# Ranking minibinder variants against 4-hydroxybenzoyl-CoA thioesterase

The target was a bacterial 4-hydroxybenzoyl-CoA thioesterase.

Target sequence: MHSVEIPIKVQFYDLDPMQVVWHGNYPRYFEQVRCELMGSIGYNFHEMDESGYIWPIVDMRIKYVRPLRFGQKIALTATIVEFENRLKIDYRIRDEETGEVLTKAMTIQVAVVAATGELCLECPPALTERLRSRP

Starting minibinder, 71 residues: SYKGYDVWTYFDGGYQYLAITSKDDSYTHYMYYDEEKDLYYISDQYGNETVYTAEELDEFIEEFIEELENQ

Backbone model:
């Protein structure tokens, strides 16, 4: 199972007028931890580009269990849960102090051949070999 | 908004997305708009695209929201 966790401190500029993190800022948090996750297997933006594939997100779902507030220290976890036909990543946001789950999310990415736009029905070896060879 | 859902689009990482958001949940799909044809291409969770006119896309969104309310 491939998973990473990063700490994040909620910033003032993330907030809406209700002093909680605006819904539209959550994908930015997920991108940060996803980049860390993909970097940990050596297959982030640069390697993806070199491999000739692009990886659009085709589906994202977010469940806002509790709001995130200014100065809150949160732990972001991203876990690869499917990688054979599509790259599915589960996300959790927890309060660092209490361990309470504040957000549940997932993304699905598919491989597309950059030169042709052709959809890949299976994830290419560029991704799958990195995941199968890691403990 | 429709039945308490906000429907909006945004760009991130050079890709466009269609988002359907309530106070509790957000659902986001990859979207491509062809200006010349006035057509919307929406991906499902497997990356398969469905092509919509603006009217057909509105109907899809309404049906999607109706299904969410029946959960």
């Amino acid at each position: 199972m491939h998973s990473v966790e990063i700490p994040i401190k909620v910033q003032f500029y993330d907030l809406d007028p209700m002093q909680v993190v605006w819904h539209g800022n959550y994908p930015r948090y997920f991108e940060q931890v996803r980049c860390e996750l993909m970097g940990s297997i050596g297959y982030n933006f640069h390697e993806m580009d070199e491999s000739g594939y692009i990886w659009p997100i085709v589906d994202m779902r977010i469940k806002y269990v509790r709001p995130l507030r200014f100065g809150q220290k949160i732990a972001l976890t991203a876990t690869i849960v499917e990688f054979e036909n599509r790259l599915k990543i589960d996300y959790r946001i927890r309060d660092e102090e209490t361990g309470e789950v504040l957000t549940k999310a997932m993304t699905i990415q598919v491989a597309v051949v950059a030169a042709t736009g052709e959809l890949c029905l299976e994830c290419p070896p560029a991704l799958t070999e990195r995941l199968r060879s890691r403990p | 908004s429709y039945k308490g859902y906000d429907v909006w689009t945004y760009f991130d990482g050079g890709y466009q997305y269609l988002a359907i958001t309530s106070k509790d949940d957000s659902y986001t799909h990859y979207m491509y708009y062809d200006e010349e044809k006035d057509l919307y291409y929406i991906s499902d969770q497997y990356g398969n695209e469905t092509v919509y006119t603006a009217e057909e896309l509105d109907e899809f969104i309404e049906e999607f929201i109706e299904e969410l309310e029946n959960q």

The site included a target strand running from Val58 to Tyr64, helical residues His23, Gly24, Pro27 and Glu31, and loop residues such as Trp22, Pro56, Ile57 and Arg86. Every structure and binding verdict here came from prediction rather than measurement. Each variant was built on and compared with the best design so far, called the reference.

## Asp24Ile/Thr28Ile

Isoleucine replaced binder Asp24, in a loop, and Thr28, in strand 3. Neither had assignable contacts, because the starting design could not be placed reliably.

The pair was predicted to boost binding and became the reference. Ile24 and Ile28 made backbone hydrogen bonds with target Tyr64 and Met60, respectively, and Ile28 also rested against Met60. This suggested strand pairing, though neither mutation could yet take the credit.

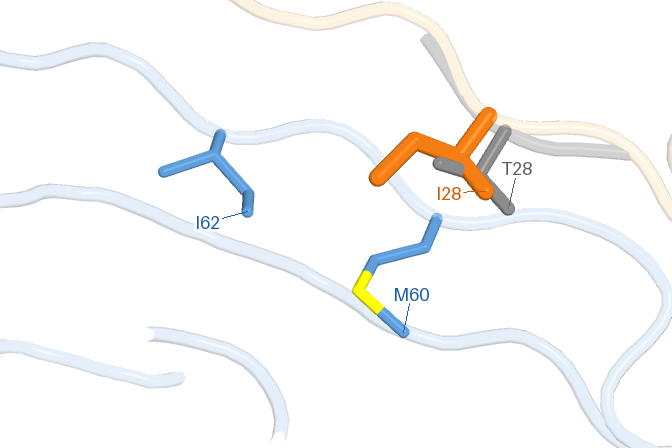
Thr28Ile near target Met60 and Ile62, with the old side chain gray, the new one orange and target residues blue. The close-ups each come from a single predicted structure, whose polar contacts are dashed; a bond that most other predictions lack is treated as absent in the text.

## Tyr15Asp

Binder Tyr15, in strand 2, lay against target Pro56. With aspartate there, predicted affinity fell sharply and no dependable pose remained. Aromatic rings stack well on proline, and a short, charged side chain was probably a poor substitute.

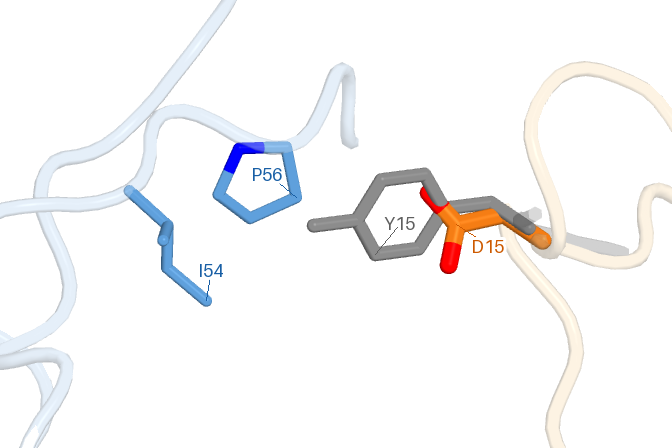
Tyr15Asp overlaid on the reference pose, beside target Ile54 and Pro56.

## Lys23Arg

Binder loop residue Lys23 only grazed target Tyr64. Exchanging it for arginine was predicted to diminish binding. The binder's placement became uncertain, which so marginal a contact did not explain.

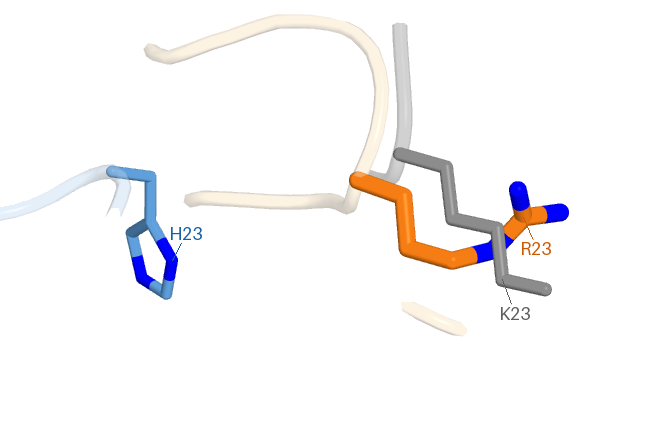
Lys23Arg with target His23.

## Ser26Thr/Ser43Glu

Binder Ser26, in strand 3, paired with the backbone of target Ile62 and both touched and hydrogen-bonded to Tyr64. Ser43, in strand 4, sat against target Val58.

The variant was far inferior by the score and lacked a reliable pose. Threonine's extra methyl may have crowded the pairing, or glutamate may have put charge against a nonpolar valine.

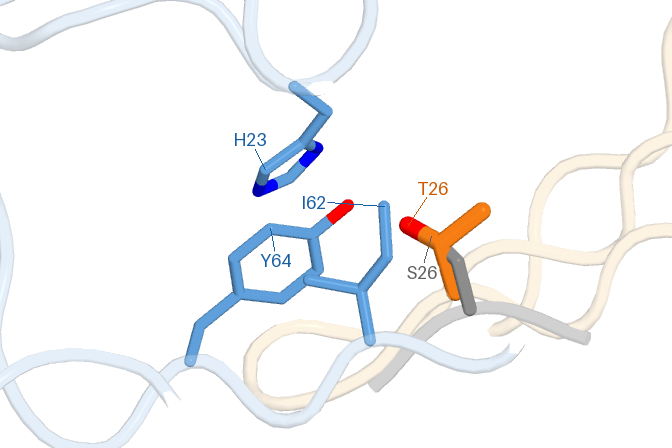
Ser26Thr superimposed on the reference pose, with target His23, Ile62 and Tyr64.

## Lys23Met

Methionine removed the charge of binder Lys23, at the fringe of target Tyr64. Predicted affinity was essentially unchanged, and the reference stayed. Met23 brushed Tyr64 just as lightly, so the positive charge appeared dispensable.

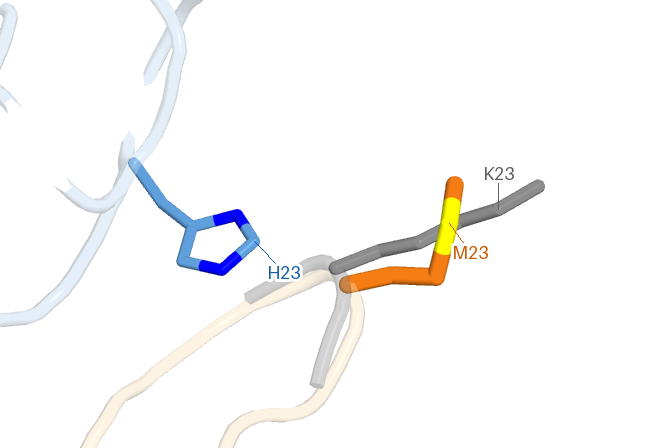
Lys23Met with target His23.

## Tyr10Leu/Tyr30Arg

Binder Tyr10, in strand 1, made glancing contact with target Pro27 and Met60. Tyr30, in strand 3, leaned on target Val58 and shared a backbone hydrogen bond with it.

The mutations were predicted to destabilize the complex, and no clear binding mode emerged. Arginine may have suited the nonpolar patch around Val58 poorly, but its effect was not separated from that of Leu10.

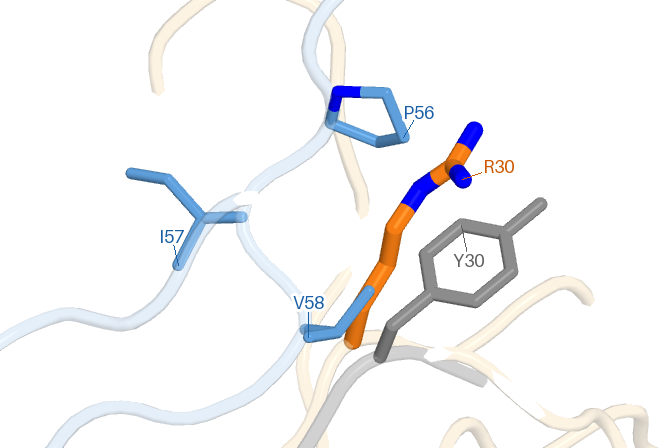
Tyr30Arg beside target Pro56, Ile57 and Val58.

## Tyr15Val/Asp44Met

This variant changed binder Tyr15, the partner of target Pro56, and strand 4 residue Asp44, which scarcely reached target Val58. Predicted affinity fell, and the binder could not be positioned with confidence. Losing the ring on Pro56 was a plausible cause, although Met44 could also have been responsible.

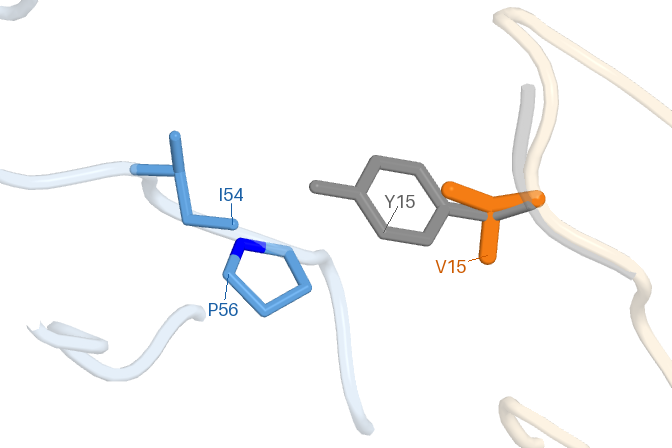
Tyr15Val near target Ile54 and Pro56.

## Thr21Tyr/Tyr30Gly

Binder Thr21, in strand 2, contacted target His23, while Tyr30 met target Val58 through both packing and a backbone bond.

Together, the mutations were predicted to stabilize the complex greatly, and both were carried forward. Tyr21 lay against His23, Gly30 kept only the backbone bond to Val58, and binder Ser26 gained packing with target Ile62. An aromatic ring may have covered the histidine better, or removing bulk at position 30 may have let the strands settle together.

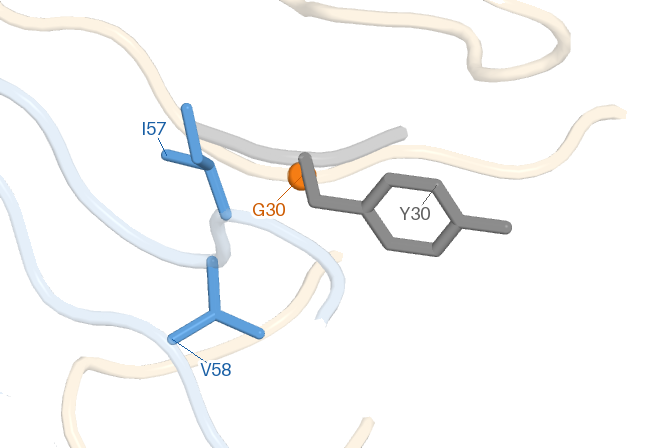
Tyr30Gly next to target Ile57 and Val58.

## Asp12Gln/Ile24Asp

Binder Asp12, in strand 1, had no persistent target contact, and Ile24 bonded to the backbone of target Tyr64. The double mutation was predicted to diminish binding severely. No trustworthy pose remained to show which change mattered.

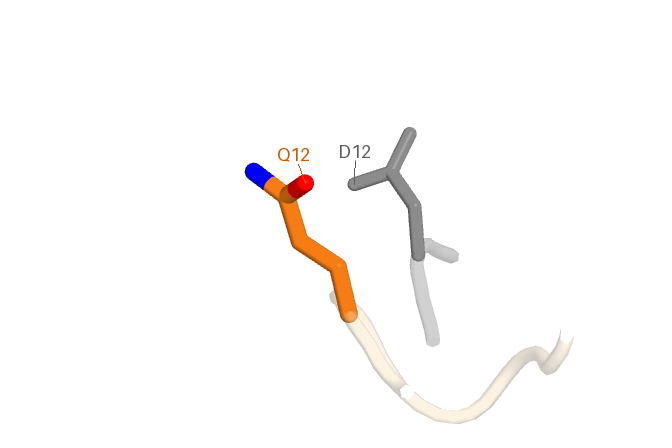
Asp12Gln overlaid on the reference pose, with no target residue near enough to draw.

## Tyr15Phe/Tyr27Phe

Both binder tyrosines lost their hydroxyls: Tyr15, against target Pro56, and Tyr27, in strand 3 against target Arg61.

Predicted affinity dropped steeply, and the placement became unreliable. Keeping the rings was apparently not enough. At least one hydroxyl seemed to matter, though the reference's packing contacts did not reveal why.

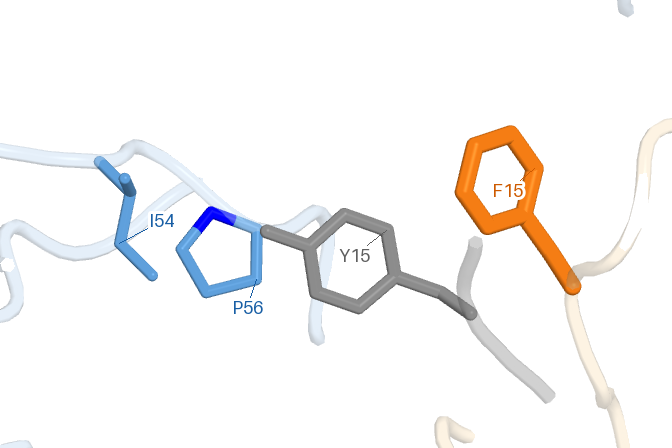
Tyr15Phe superimposed on the reference pose, near target Ile54 and Pro56.

## Ile24Asp

Binder Ile24, the backbone partner of target Tyr64, was returned to aspartate on its own. The result was far inferior by the score.

Asp24 kept the hydrogen bond, while binder Trp8 lost contact with target Trp22. The side chain therefore mattered even though the visible contact used the backbone. Isoleucine perhaps shaped the loop better, or avoided the cost of stripping water from a charge.

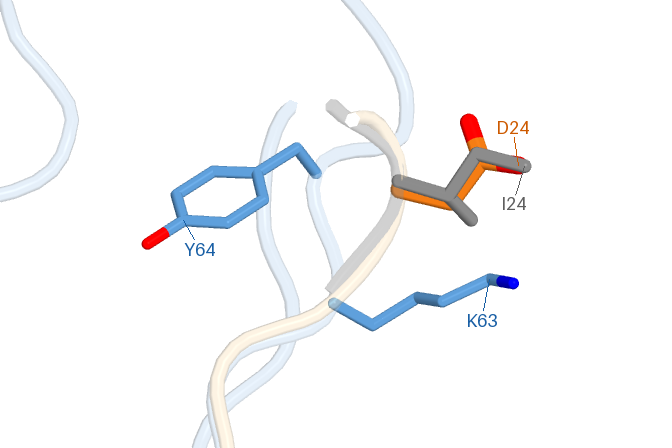
Ile24Asp beside target Lys63 and Tyr64.

## Asp12Gln

Here the only change was glutamine for binder Asp12, which lacked a steady target partner. It was predicted to destabilize the complex.

Yet Gln12 touched target Pro27 and hydrogen-bonded to its backbone and to Glu31. Binder Trp8, Asp25 and Tyr27 also gained interactions with target Gly24, Lys63 and Arg61, respectively. These gains did not explain the result, a reminder that added contacts need not improve a prediction.

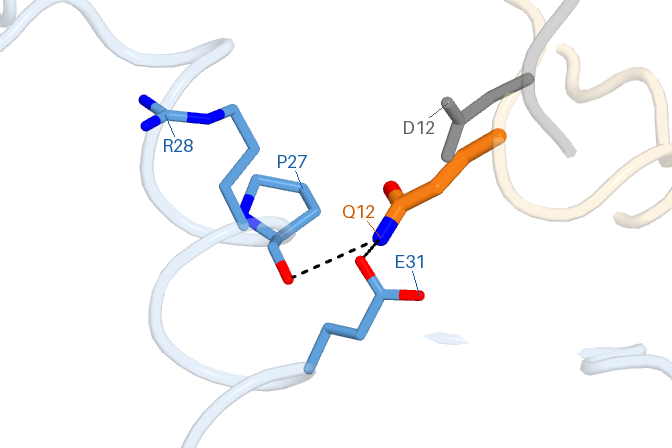
Asp12Gln with target Pro27, Arg28 and Glu31.

## Ile28Thr

Binder Ile28, which rested on target Met60 and bonded to its backbone, reverted to threonine. Predicted affinity rose, making this the reference.

Thr28 preserved both interactions. Binder Trp8 gained contact with target Gly24, while Ser26 lost its packing against target Ile62. Threonine, also beta-branched and comfortable in strands, may have supported the pairing with less bulk. In hindsight, Ile24 probably drove the first variant's gain.

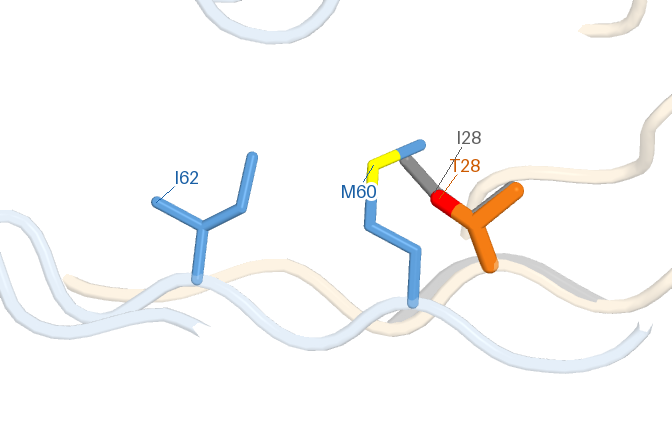
Ile28Thr near target Met60 and Ile62.

## Asp44Met

Binder Asp44 made only slight contact with target Val58. Methionine there was predicted to diminish binding greatly and left no convincing pose. That faint contact could not account for the loss; aspartate may instead have supported the binder's adjoining loop.

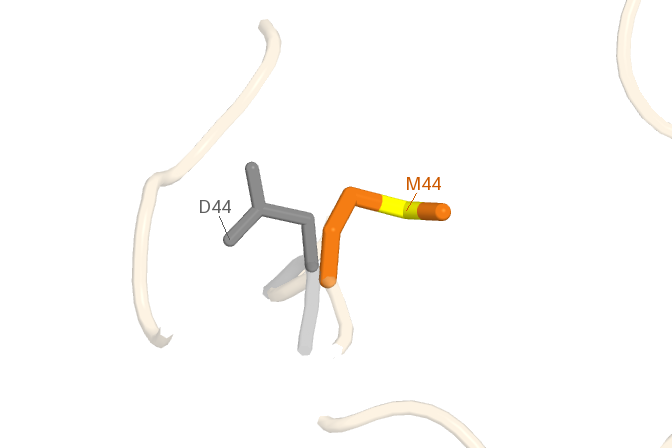
Asp44Met, with no target residue within drawing distance.

## Trp8Leu/Tyr46Gln

Binder Trp8, in strand 1, covered target Trp22, His23 and Gly24, and loop residue Tyr46 lay against target Arg86. The variant was inferior by the score.

Leu8 had no lasting contact, whereas Gln46 still met Arg86. Binder Asp25 gained contact with target Lys63, and Gln45 with target Asp59 and Ile108. Losing the broad indole surface likely outweighed these additions, though neither mutation was tested alone.

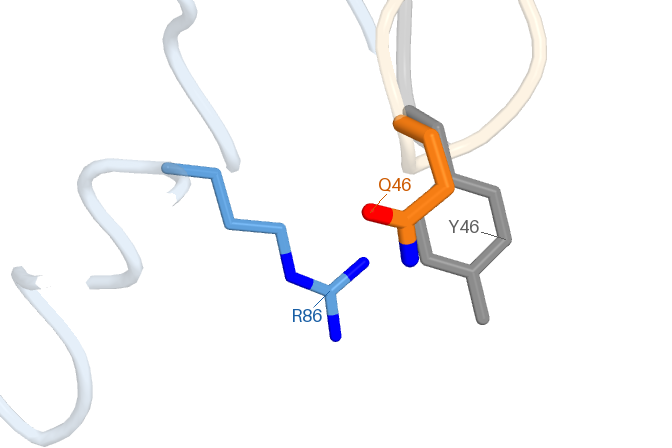
Tyr46Gln beside target Arg86.

## Ser22Tyr

Binder loop residue Ser22 just skimmed target Tyr64. With tyrosine in its place, predicted affinity fell.

Tyr22 found no stable target partner. Binder Tyr21 gained a hydrogen bond to target His23 and packing with Tyr64, and Ile24 reached target Lys63, but Trp8 lost target Gly24. The bulky ring may have shifted the fit unfavorably.

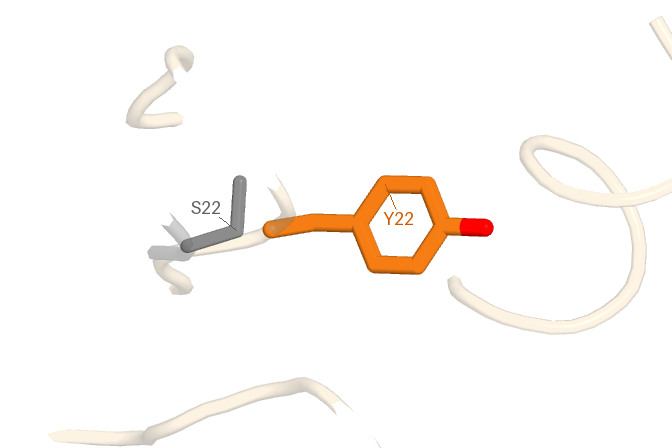
Ser22Tyr with the previous binder overlaid on the new pose and no target residue close enough to draw.

## The best design and what the target favored

The best design carried Thr21Tyr/Asp24Ile/Tyr30Gly. It was far superior to the start by the score and had a confidently predicted interface.

Final sequence: SYKGYDVWTYFDGGYQYLAIYSKIDSYTHGMYYDEEKDLYYISDQYGNETVYTAEELDEFIEEFIEELENQ

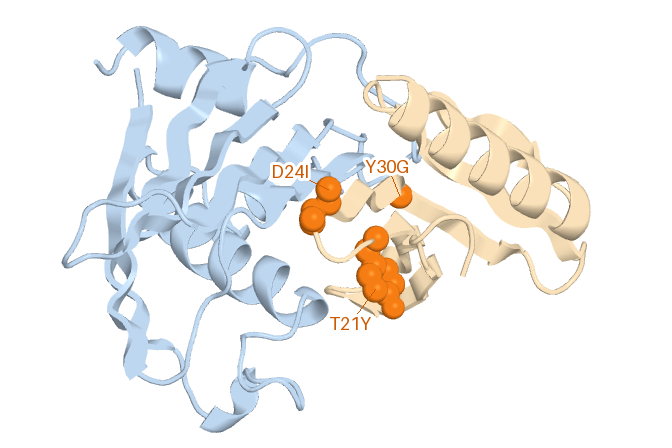
The final complex, with the target pale blue, the binder pale orange and side chains that differ from the start as orange spheres.

The predictions favored a binder that paired with the target's strand: binder Ile24, Ser26, Thr28 and Gly30 made backbone bonds to target Tyr64, Ile62, Met60 and Val58, respectively. Isoleucine was preferred to aspartate at position 24, and threonine to isoleucine at 28. Glycine at 30 was favored together with tyrosine at 21.

Around that pairing, the favored design set aromatic side chains against the target: Trp8 on target Trp22 through Gly24, Tyr15 on Pro56, Tyr17 on Ile57, Tyr21 on His23, Tyr27 on Arg61 and Tyr46 on Arg86. Binder Gln45 added hydrogen bonding to target Arg86, and the small Ser43 fitted against Val58.

The predictions argued against the single binder mutations Tyr15Asp, Asp44Met, Lys23Arg and Ser22Tyr, and even against Asp12Gln, although Asp12 ended up near the like charge of target Glu31. Paired mutations suggested, less certainly, keeping Trp8, the serines at 26 and 43, and the tyrosine hydroxyls at 15 and 27.